The surface covered by the binder was a largely helical face of a phage head-tail connector protein from Listeria, where hydrophobic side chains lay among basic and polar ones. The binder, a 79-residue miniprotein, laid two helices across it.

Target sequence: MSIANDVQTVKTILEIEGDDQNQVLAILCSNIQKAILITVGMNVSDVFPSDLDFITQEIACSRYNQLNSEGLKLESTDVTRMDYTADIYANYRQYLIKWKTANGLGTGKLRLI

Starting binder: GSRSATEERAMNFLEFLMEDMGSPVKLALELRKDEGEDEEEVEREIKEQAREQQEENAQAVLDFVREREEEEEEEEEEQ

Predicted structure:
Amino acid sequence: MSIANDVQTVKTILEIEGDDQNQVLAILCSNIQKAILITVGMNVSDVFPSDLDFITQEIACSRYNQLNSEGLKLESTDVTRMDYTADIYANYRQYLIKWKTANGLGTGKLRLI
Amino acid sequence: GSRSATEERAMNFLEFLMEDMGSPVKLALELRKDEGEDEEEVEREIKEQAREQQEENAQAVLDFVREREEEEEEEEEEQ
Repeated sequence: MSIANDVQTVKTILEIEGDDQNQVLAILCSNIQKAILITVGMNVSDVFPSDLDFITQEIACSRYNQLNSEGLKLESTDVTRMDYTADIYANYRQYLIKWKTANGLGTGKLRLI
Repeated sequence: GSRSATEERAMNFLEFLMEDMGSPVKLALELRKDEGEDEEEVEREIKEQAREQQEENAQAVLDFVREREEEEEEEEEEQ
């Protein structure tokens, strides 16, 4: 359910026409959802919380652009690509901390900002 | 050879997906360690979940490759 919505949203944001990229986007969005689940301490088999759909969509836009950007093929320097992806996810750190607290997944030292 | 190009695209896509599984592991460890969880247990759980997702990715990419091979076969018959 949320994957199809994510794909359509990403296509709208990036102005992708037609259906040629739907399968690629679906795989990408699904993988990002699972990465987010792992990050917040849920299981990859859990139902993805719709509150976090916007994160999936925003990351998918960034990653899709990397996949198709000028000269940024998988042959690029290892360090540049790995750091870039880590930075993308790290942008959501504070939101994910607040989300975990609001949803009863966080214990211990979380602080409201 | 279109098959070689298809296999190269599949491998590149799998490597691309791996970055989304590998890079967030560090962030997940940081968040869960801050909550007082045991680092060894968290790392083991994360690695197991990432492995499970990589198996799903491999299957999804196999389906993608199979679809492309069907298109190539249709083109060969027409051309």

All structures and outcomes here were computed, so they are a model's predictions of binding and were never measured. Each mutant was built from the best design so far, the incumbent, and compared with it. Substituted residues always belong to the binder, and the partners they touch to the target.

The first mutant had glutamate in place of Asp20, a first-helix residue that formed a salt bridge with the target's Arg63 and a hydrogen bond with Tyr89. The substitution was predicted to be neutral, and the starting design stayed. Glutamate kept both interactions and also reached Asn31 and Ile32, suggesting that either acid could serve here.

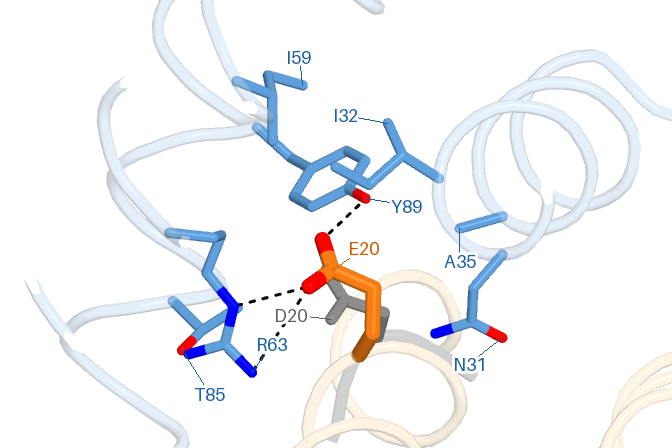
Glutamate (orange) in place of Asp20 (gray), with target residues in blue, including Asn31, Arg63 and Tyr89. Each close-up shows one of several predicted models, with close polar atoms joined by dashes; the text goes by what most predictions agree on, which may be fewer bonds.

On the second helix, methionine was tried in place of Glu52, which rested against the target's Val44. By the model, this mutant was about as likely to bind as the incumbent, and it was set aside. Methionine touched the same valine, so a greasier side chain apparently added little.

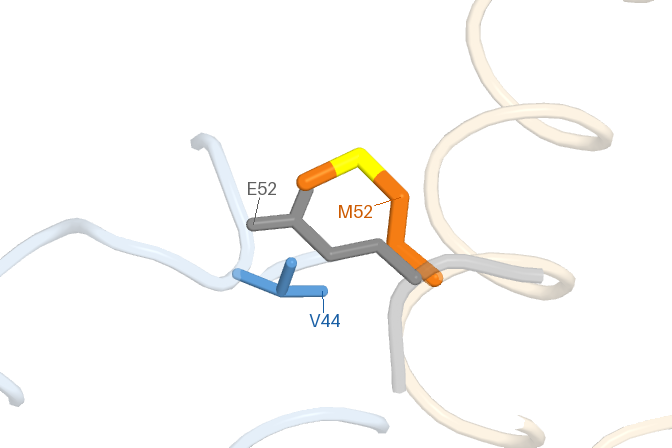
Methionine in place of Glu52, beside the target's Val44.

Next came isoleucine in place of Ser23, which lay on the first helix against the target's Thr85 and Ala86. The mutant was expected to be a much stronger binder and became the incumbent. Isoleucine kept both neighbors and added Tyr89, although the binder's Met21 and Ala28 slipped off the target's Ile38. A compact, branched hydrocarbon probably covered this patch better than a small hydroxyl could.

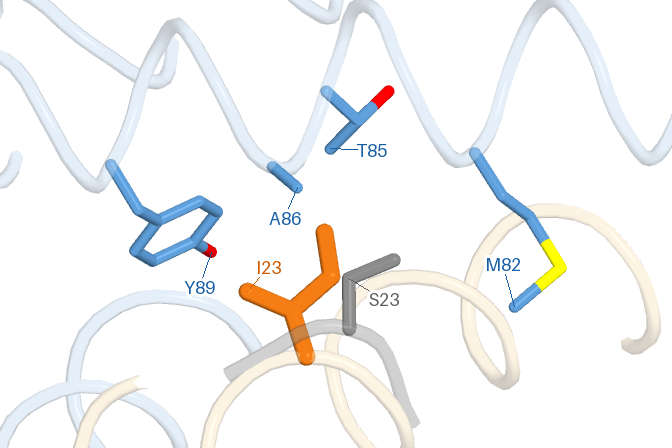
Isoleucine in place of Ser23, with the target's Met82, Thr85, Ala86 and Tyr89.

Three first-helix substitutions followed together: glutamine in place of Asn12, leucine in place of Glu30 and aspartate in place of Glu35. Asn12 had no lasting partner, while Glu30 paired with the target's Arg93 and Glu35 with Lys100. The set was predicted to be strongly deleterious and was dropped. The model could no longer place the binder with confidence. Removing one acid and shortening another may have undermined both salt bridges, but no single substitution could be blamed.

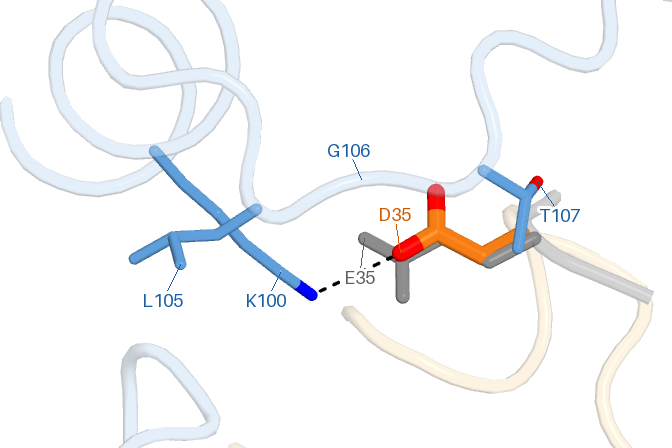
Aspartate in place of Glu35, near the target's Lys100, Gly106 and Thr107.

Another mutant combined isoleucine in place of Pro24 and tryptophan in place of Arg32, on the first helix, with valine in place of Ala50 on the second. Proline had touched the target's Ala35 and Ile38, arginine had touched Gly41, and alanine had only grazed Ile38. The model found this mutant more likely to bind, and it took over as incumbent. Ile24 added Tyr89 to its partners, Val50 settled against Ile38, and Trp32 hydrogen-bonded to the backbone of Ile38 and Thr39. Fuller packing or removing a proline from the helix could have helped, though the credit belonged to the group.

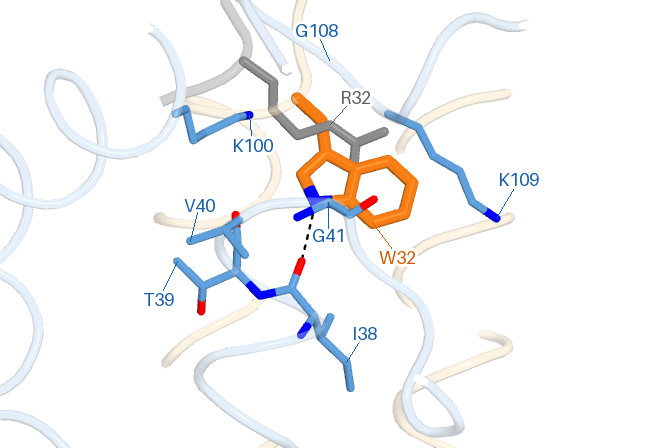
Tryptophan in place of Arg32, with the target's Ile38, Thr39, Gly41 and Lys109.

Leucine in place of Phe13, serine in place of Met21, proline in place of Leu31 and valine in place of Ile46 were then tested together. On the first helix, Phe13 had covered the target's Val24, Ile27 and Leu67, Met21 the stretch from Asn31 to Ile38, and Leu31 both Thr39 and Ile97. On the second, Ile46 had brushed Ile38. A far weaker binder was expected, so the incumbent stood. Leu13 held only Ile27, Ser21 had no stable partner, and Pro31 and Val46 made glancing contact. Lost hydrophobic packing and a helix-disrupting proline were plausible causes.

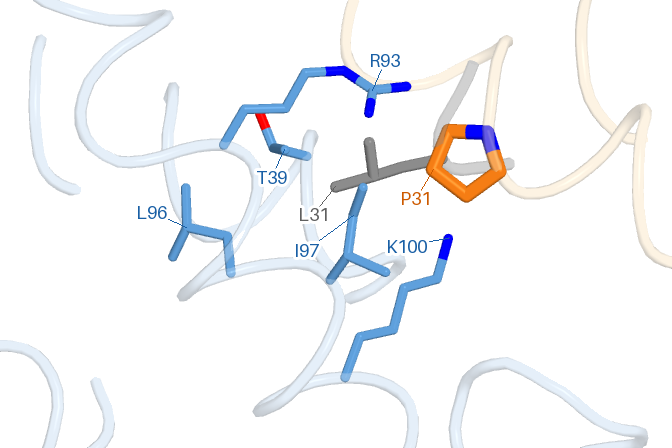
Proline in place of Leu31, facing the target's Thr39, Ile97 and Lys100.

The next mutant carried serine in place of Leu31, isoleucine in place of Lys33 and leucine in place of Gln49. Leu31 had sat on the target's Thr39 and Ile97, Lys33 had skimmed Gly108, and second-helix Gln49 had touched Ile38 and hydrogen-bonded to Asn43. The model judged it much less likely to bind, and it was discarded. The binder shifted position, leaving Ser31 and Leu49 just brushing Ile38 and Ile33 without a partner. Losing a hydrophobic anchor, a hydrogen bond or both may have let it slide.

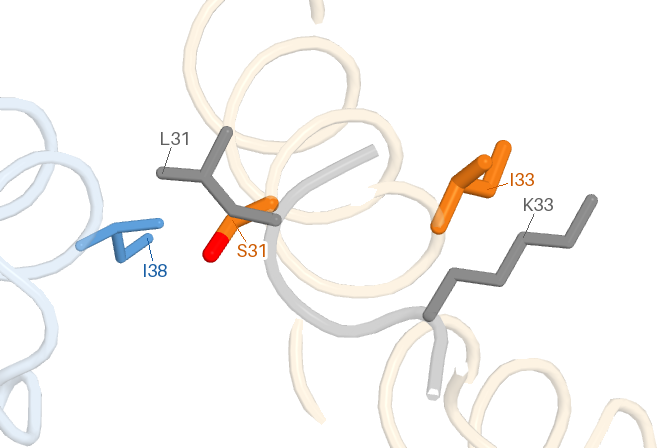
Serine in place of Leu31 and isoleucine in place of Lys33, with the old binder overlaid on the new pose near the target's Ile38.

Isoleucine was then put in place of Phe16, whose ring projected from the first helix onto the target's Arg63, Gln66, Leu67 and Arg81. This substitution was predicted to be highly deleterious and was not kept. Isoleucine retained Arg63 and Gln66 but lost Leu67, Arg81 and the backbone hydrogen bond to Arg63. The site seemed to need a broad aromatic ring, which can lie against both hydrocarbon and arginine side chains.

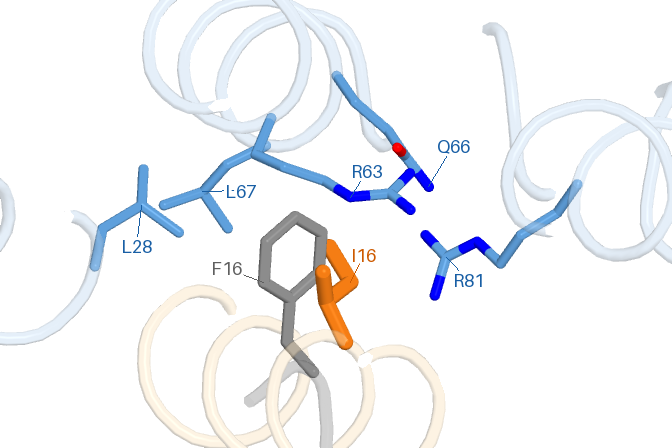
Isoleucine in place of Phe16, among the target's Arg63, Gln66, Leu67 and Arg81.

Leucine in place of Phe13 and valine in place of Ile46 returned, now with methionine in place of Leu31 and tyrosine in place of Phe64. The first three positions had the partners described earlier, and Phe64, on the second helix, lay on the target's Gln23 and Val24. Expected to be a stronger binder, this mutant became the incumbent. Leu13 met Ile27 and Leu28, Met31 added Leu96, Val46 rested on Ile38, and Tyr64 kept the old ring's partners. The binder's Arg9 also gained hydrogen bonds to the target's Gln21 and Asn68. No substitution was isolated, but since Leu13 and Val46 were tolerated here, Ser21 and Pro31 became the likelier causes of the earlier setback.

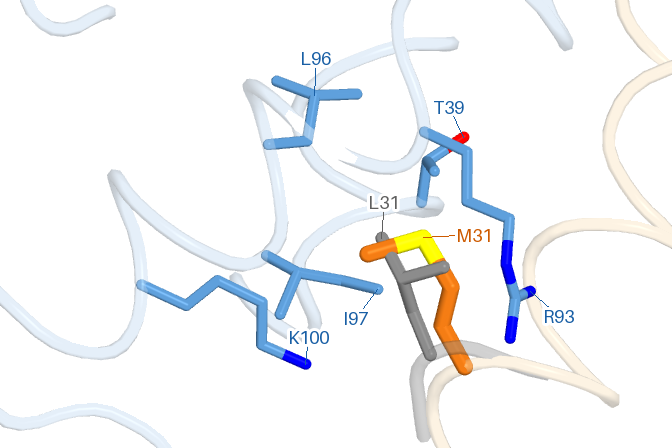
Methionine in place of Leu31, with the target's Thr39, Leu96 and Ile97.

Arginine in place of Trp32 restored the original residue where tryptophan had touched the target's Gly41 and bonded to the backbone of Ile38 and Thr39. The reversion was predicted to be beneficial and was carried forward. Arginine touched only Gly41, while the binder's Ala28 regained the target's Thr39. These contacts did not readily explain the gain, but the result suggested that tryptophan had been a passenger alongside Ile24 and Val50.

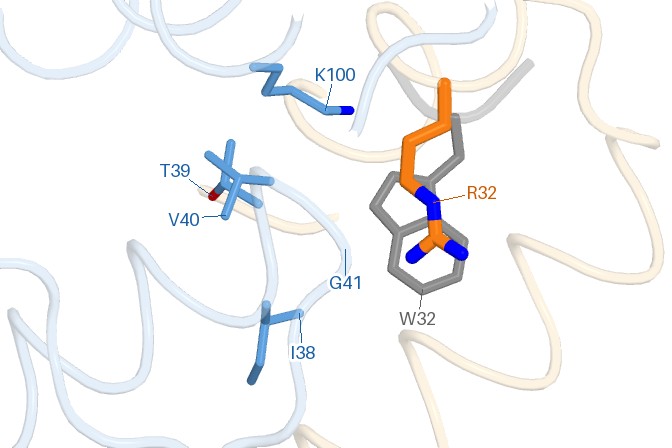
Arginine in place of Trp32, near the target's Ile38, Thr39 and Gly41.

Along the first helix, one mutant had glutamine in place of Arg9, threonine in place of Phe16, glutamine in place of Met31 and aspartate in place of Glu35. The old residues had engaged, respectively, the target's Gln21 and Asn68, the patch around Arg63, the patch around Leu96, and Lys100. Binding was far less likely by the model, and the incumbent remained. Gln9 kept only Gln21, Thr16 only Arg63, and Gln31 touched just Ile97, while Asp35 still paired with Lys100. Given the isoleucine result at position 16, losing the ring was probably part of the cost.

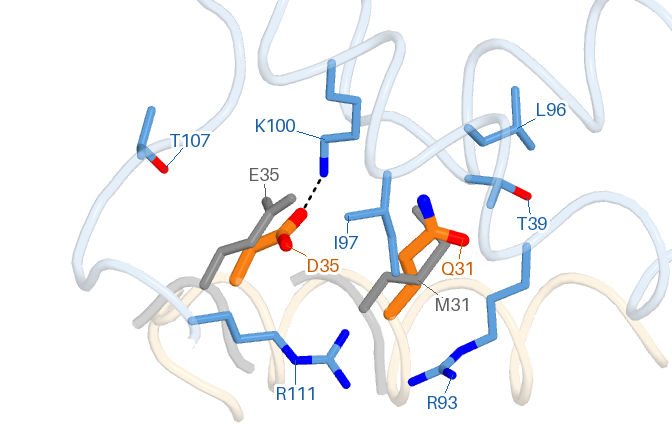
Glutamine in place of Met31 and aspartate in place of Glu35, with the target's Leu96, Ile97 and Lys100.

Phenylalanine was tried in place of Val46, which leaned from the second helix onto the target's Ile38. The mutant was expected to be a much weaker binder and was rejected. The ring still touched Ile38, but the binder's Met21 lost the target's Asn31 and Lys34, and its Arg32 came near the like-charged Lys100. The extra bulk may have nudged the first helix out of place.

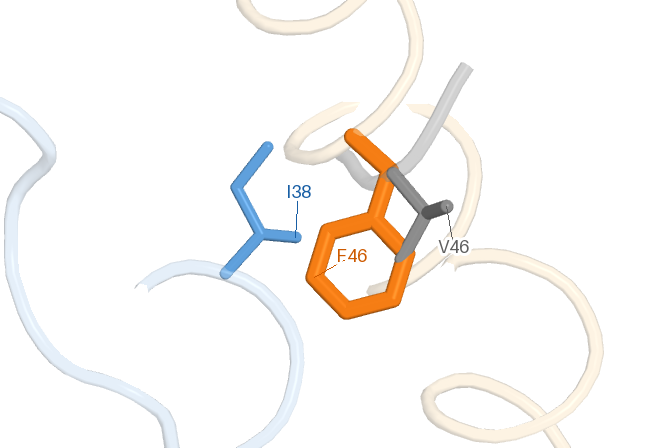
Phenylalanine in place of Val46, against the target's Ile38.

Glutamate in place of Ser4 altered a loop near the binder's amino terminus that had no regular contact with the target. The prediction was neutral, leaving the incumbent unchanged. Glutamate found no partner either, which probably explained the indifference.

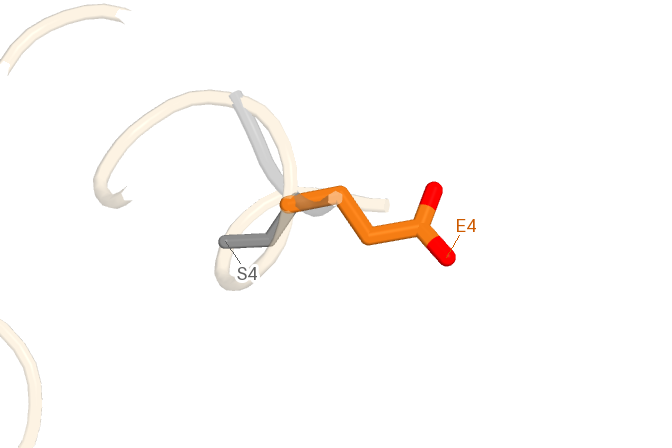
Glutamate in place of Ser4, with no target residue close enough to draw.

Glutamate was also tried in place of Asp34, a first-helix acid paired with the target's Arg93. Neither a stronger nor a weaker binder was expected, and aspartate stayed. The salt bridge survived, so charge seemed to matter more than length.

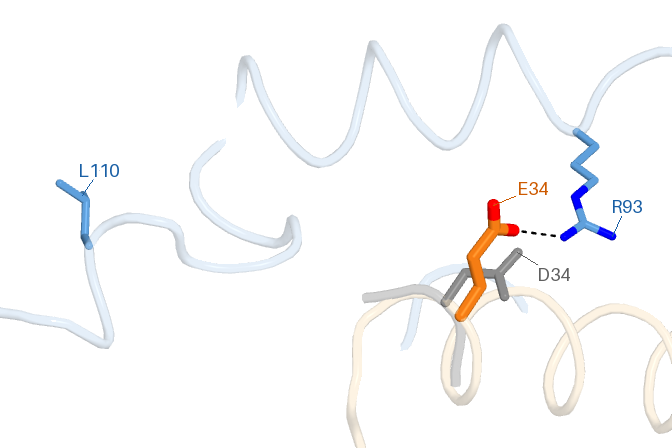
Glutamate in place of Asp34, with the target's Arg93 and Leu110.

A further mutant had tryptophan in place of Ile23, glutamine in place of Glu35, valine in place of Gln49 and leucine in place of Val50. Ile23 had covered the target's Met82, Thr85, Ala86 and Tyr89, and Glu35 had paired with Lys100. Gln49 had bonded to the backbone of Met42, and Val50 had grazed Ile38. The combination was predicted to be severely deleterious and was abandoned. Trp23 gained no new partner, the salt bridge and hydrogen bond disappeared, and Leu50 lost touch with the target. Added bulk and lost polar bonds could both have contributed.

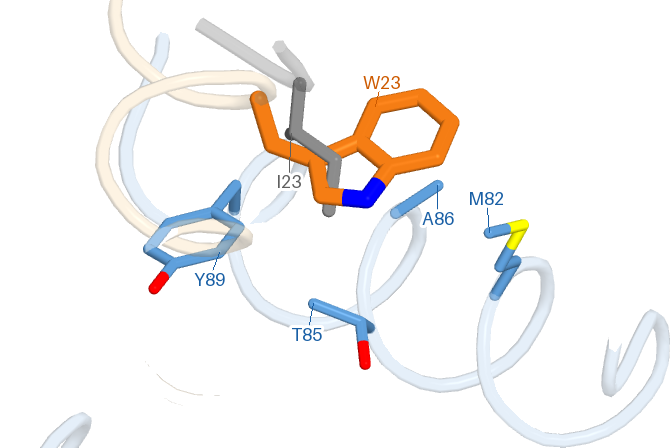
Tryptophan in place of Ile23, over the target's Met82, Thr85, Ala86 and Tyr89.

Glutamine in place of Glu15 came with phenylalanine in place of Ile23 and leucine in place of Val46. Glu15, on the first helix, had formed salt bridges with the target's Lys73 and Arg81, while Ile23 lay on the Tyr89 patch and Val46 on Ile38. By the model this mutant was much less likely to bind, and it was not adopted. Gln15 lost the salt bridges, Phe23 merely matched isoleucine's partners, and Leu46 scarcely reached Ile38. The lost charge or a poorer fit could have been responsible.

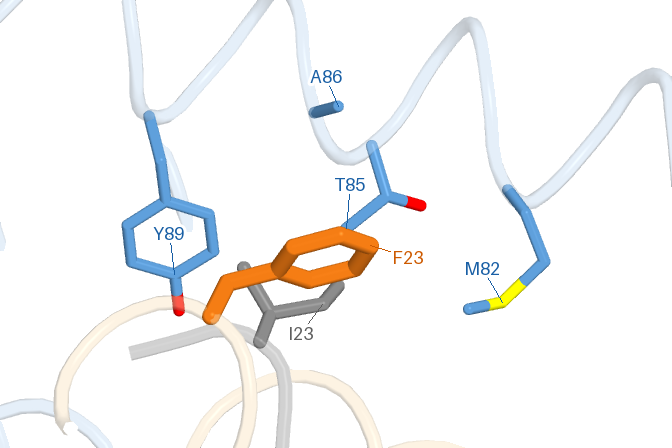
Phenylalanine in place of Ile23, beside the target's Met82, Thr85, Ala86 and Tyr89.

The best design overall was therefore the mutant that restored Arg32. It differed from the start by Leu13, Ile23, Ile24, Met31, Val46, Val50 and Tyr64, had a confidently modelled interface, and was expected to be a far stronger binder.

Final binder: GSRSATEERAMNLLEFLMEDMGIIVKLALEMRKDEGEDEEEVEREVKEQVREQQEENAQAVLDYVREREEEEEEEEEEQ

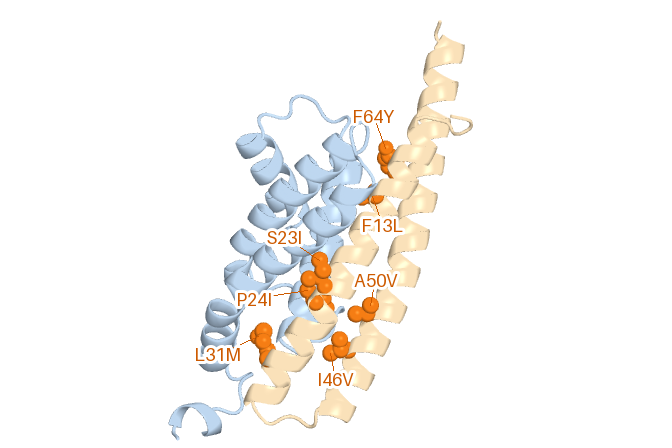
The final complex, with the target pale blue, the binder pale orange and side chains that differ from the start as orange spheres.

For this target, the predictions favored a first helix that carried most of the interface on well-fitted hydrophobic side chains. The clearest preferences were for an aromatic ring at binder position 16, against the target's Arg63 and Leu67, and isoleucine at 23, against Thr85, Ala86 and Tyr89. Grouped substitutions gave softer support to Met21 and Ile24 near the target's Ile38, and to leucine or methionine at 31 near Thr39. The best design also kept acids at 15, 19, 20, 30, 34 and 35, facing the target's arginines and lysines, with either acid tolerated at 20 and 34. Its second helix offered a small branched residue at 46 and a hydrogen-bonding glutamine at 49.

The predictions argued against phenylalanine at 46, tryptophan at 32 and loss of the ring at 16. Less certainly, they disfavored aromatics at 23, proline or polar residues at 31, serine at 21, and removal of the salt-bridging acids.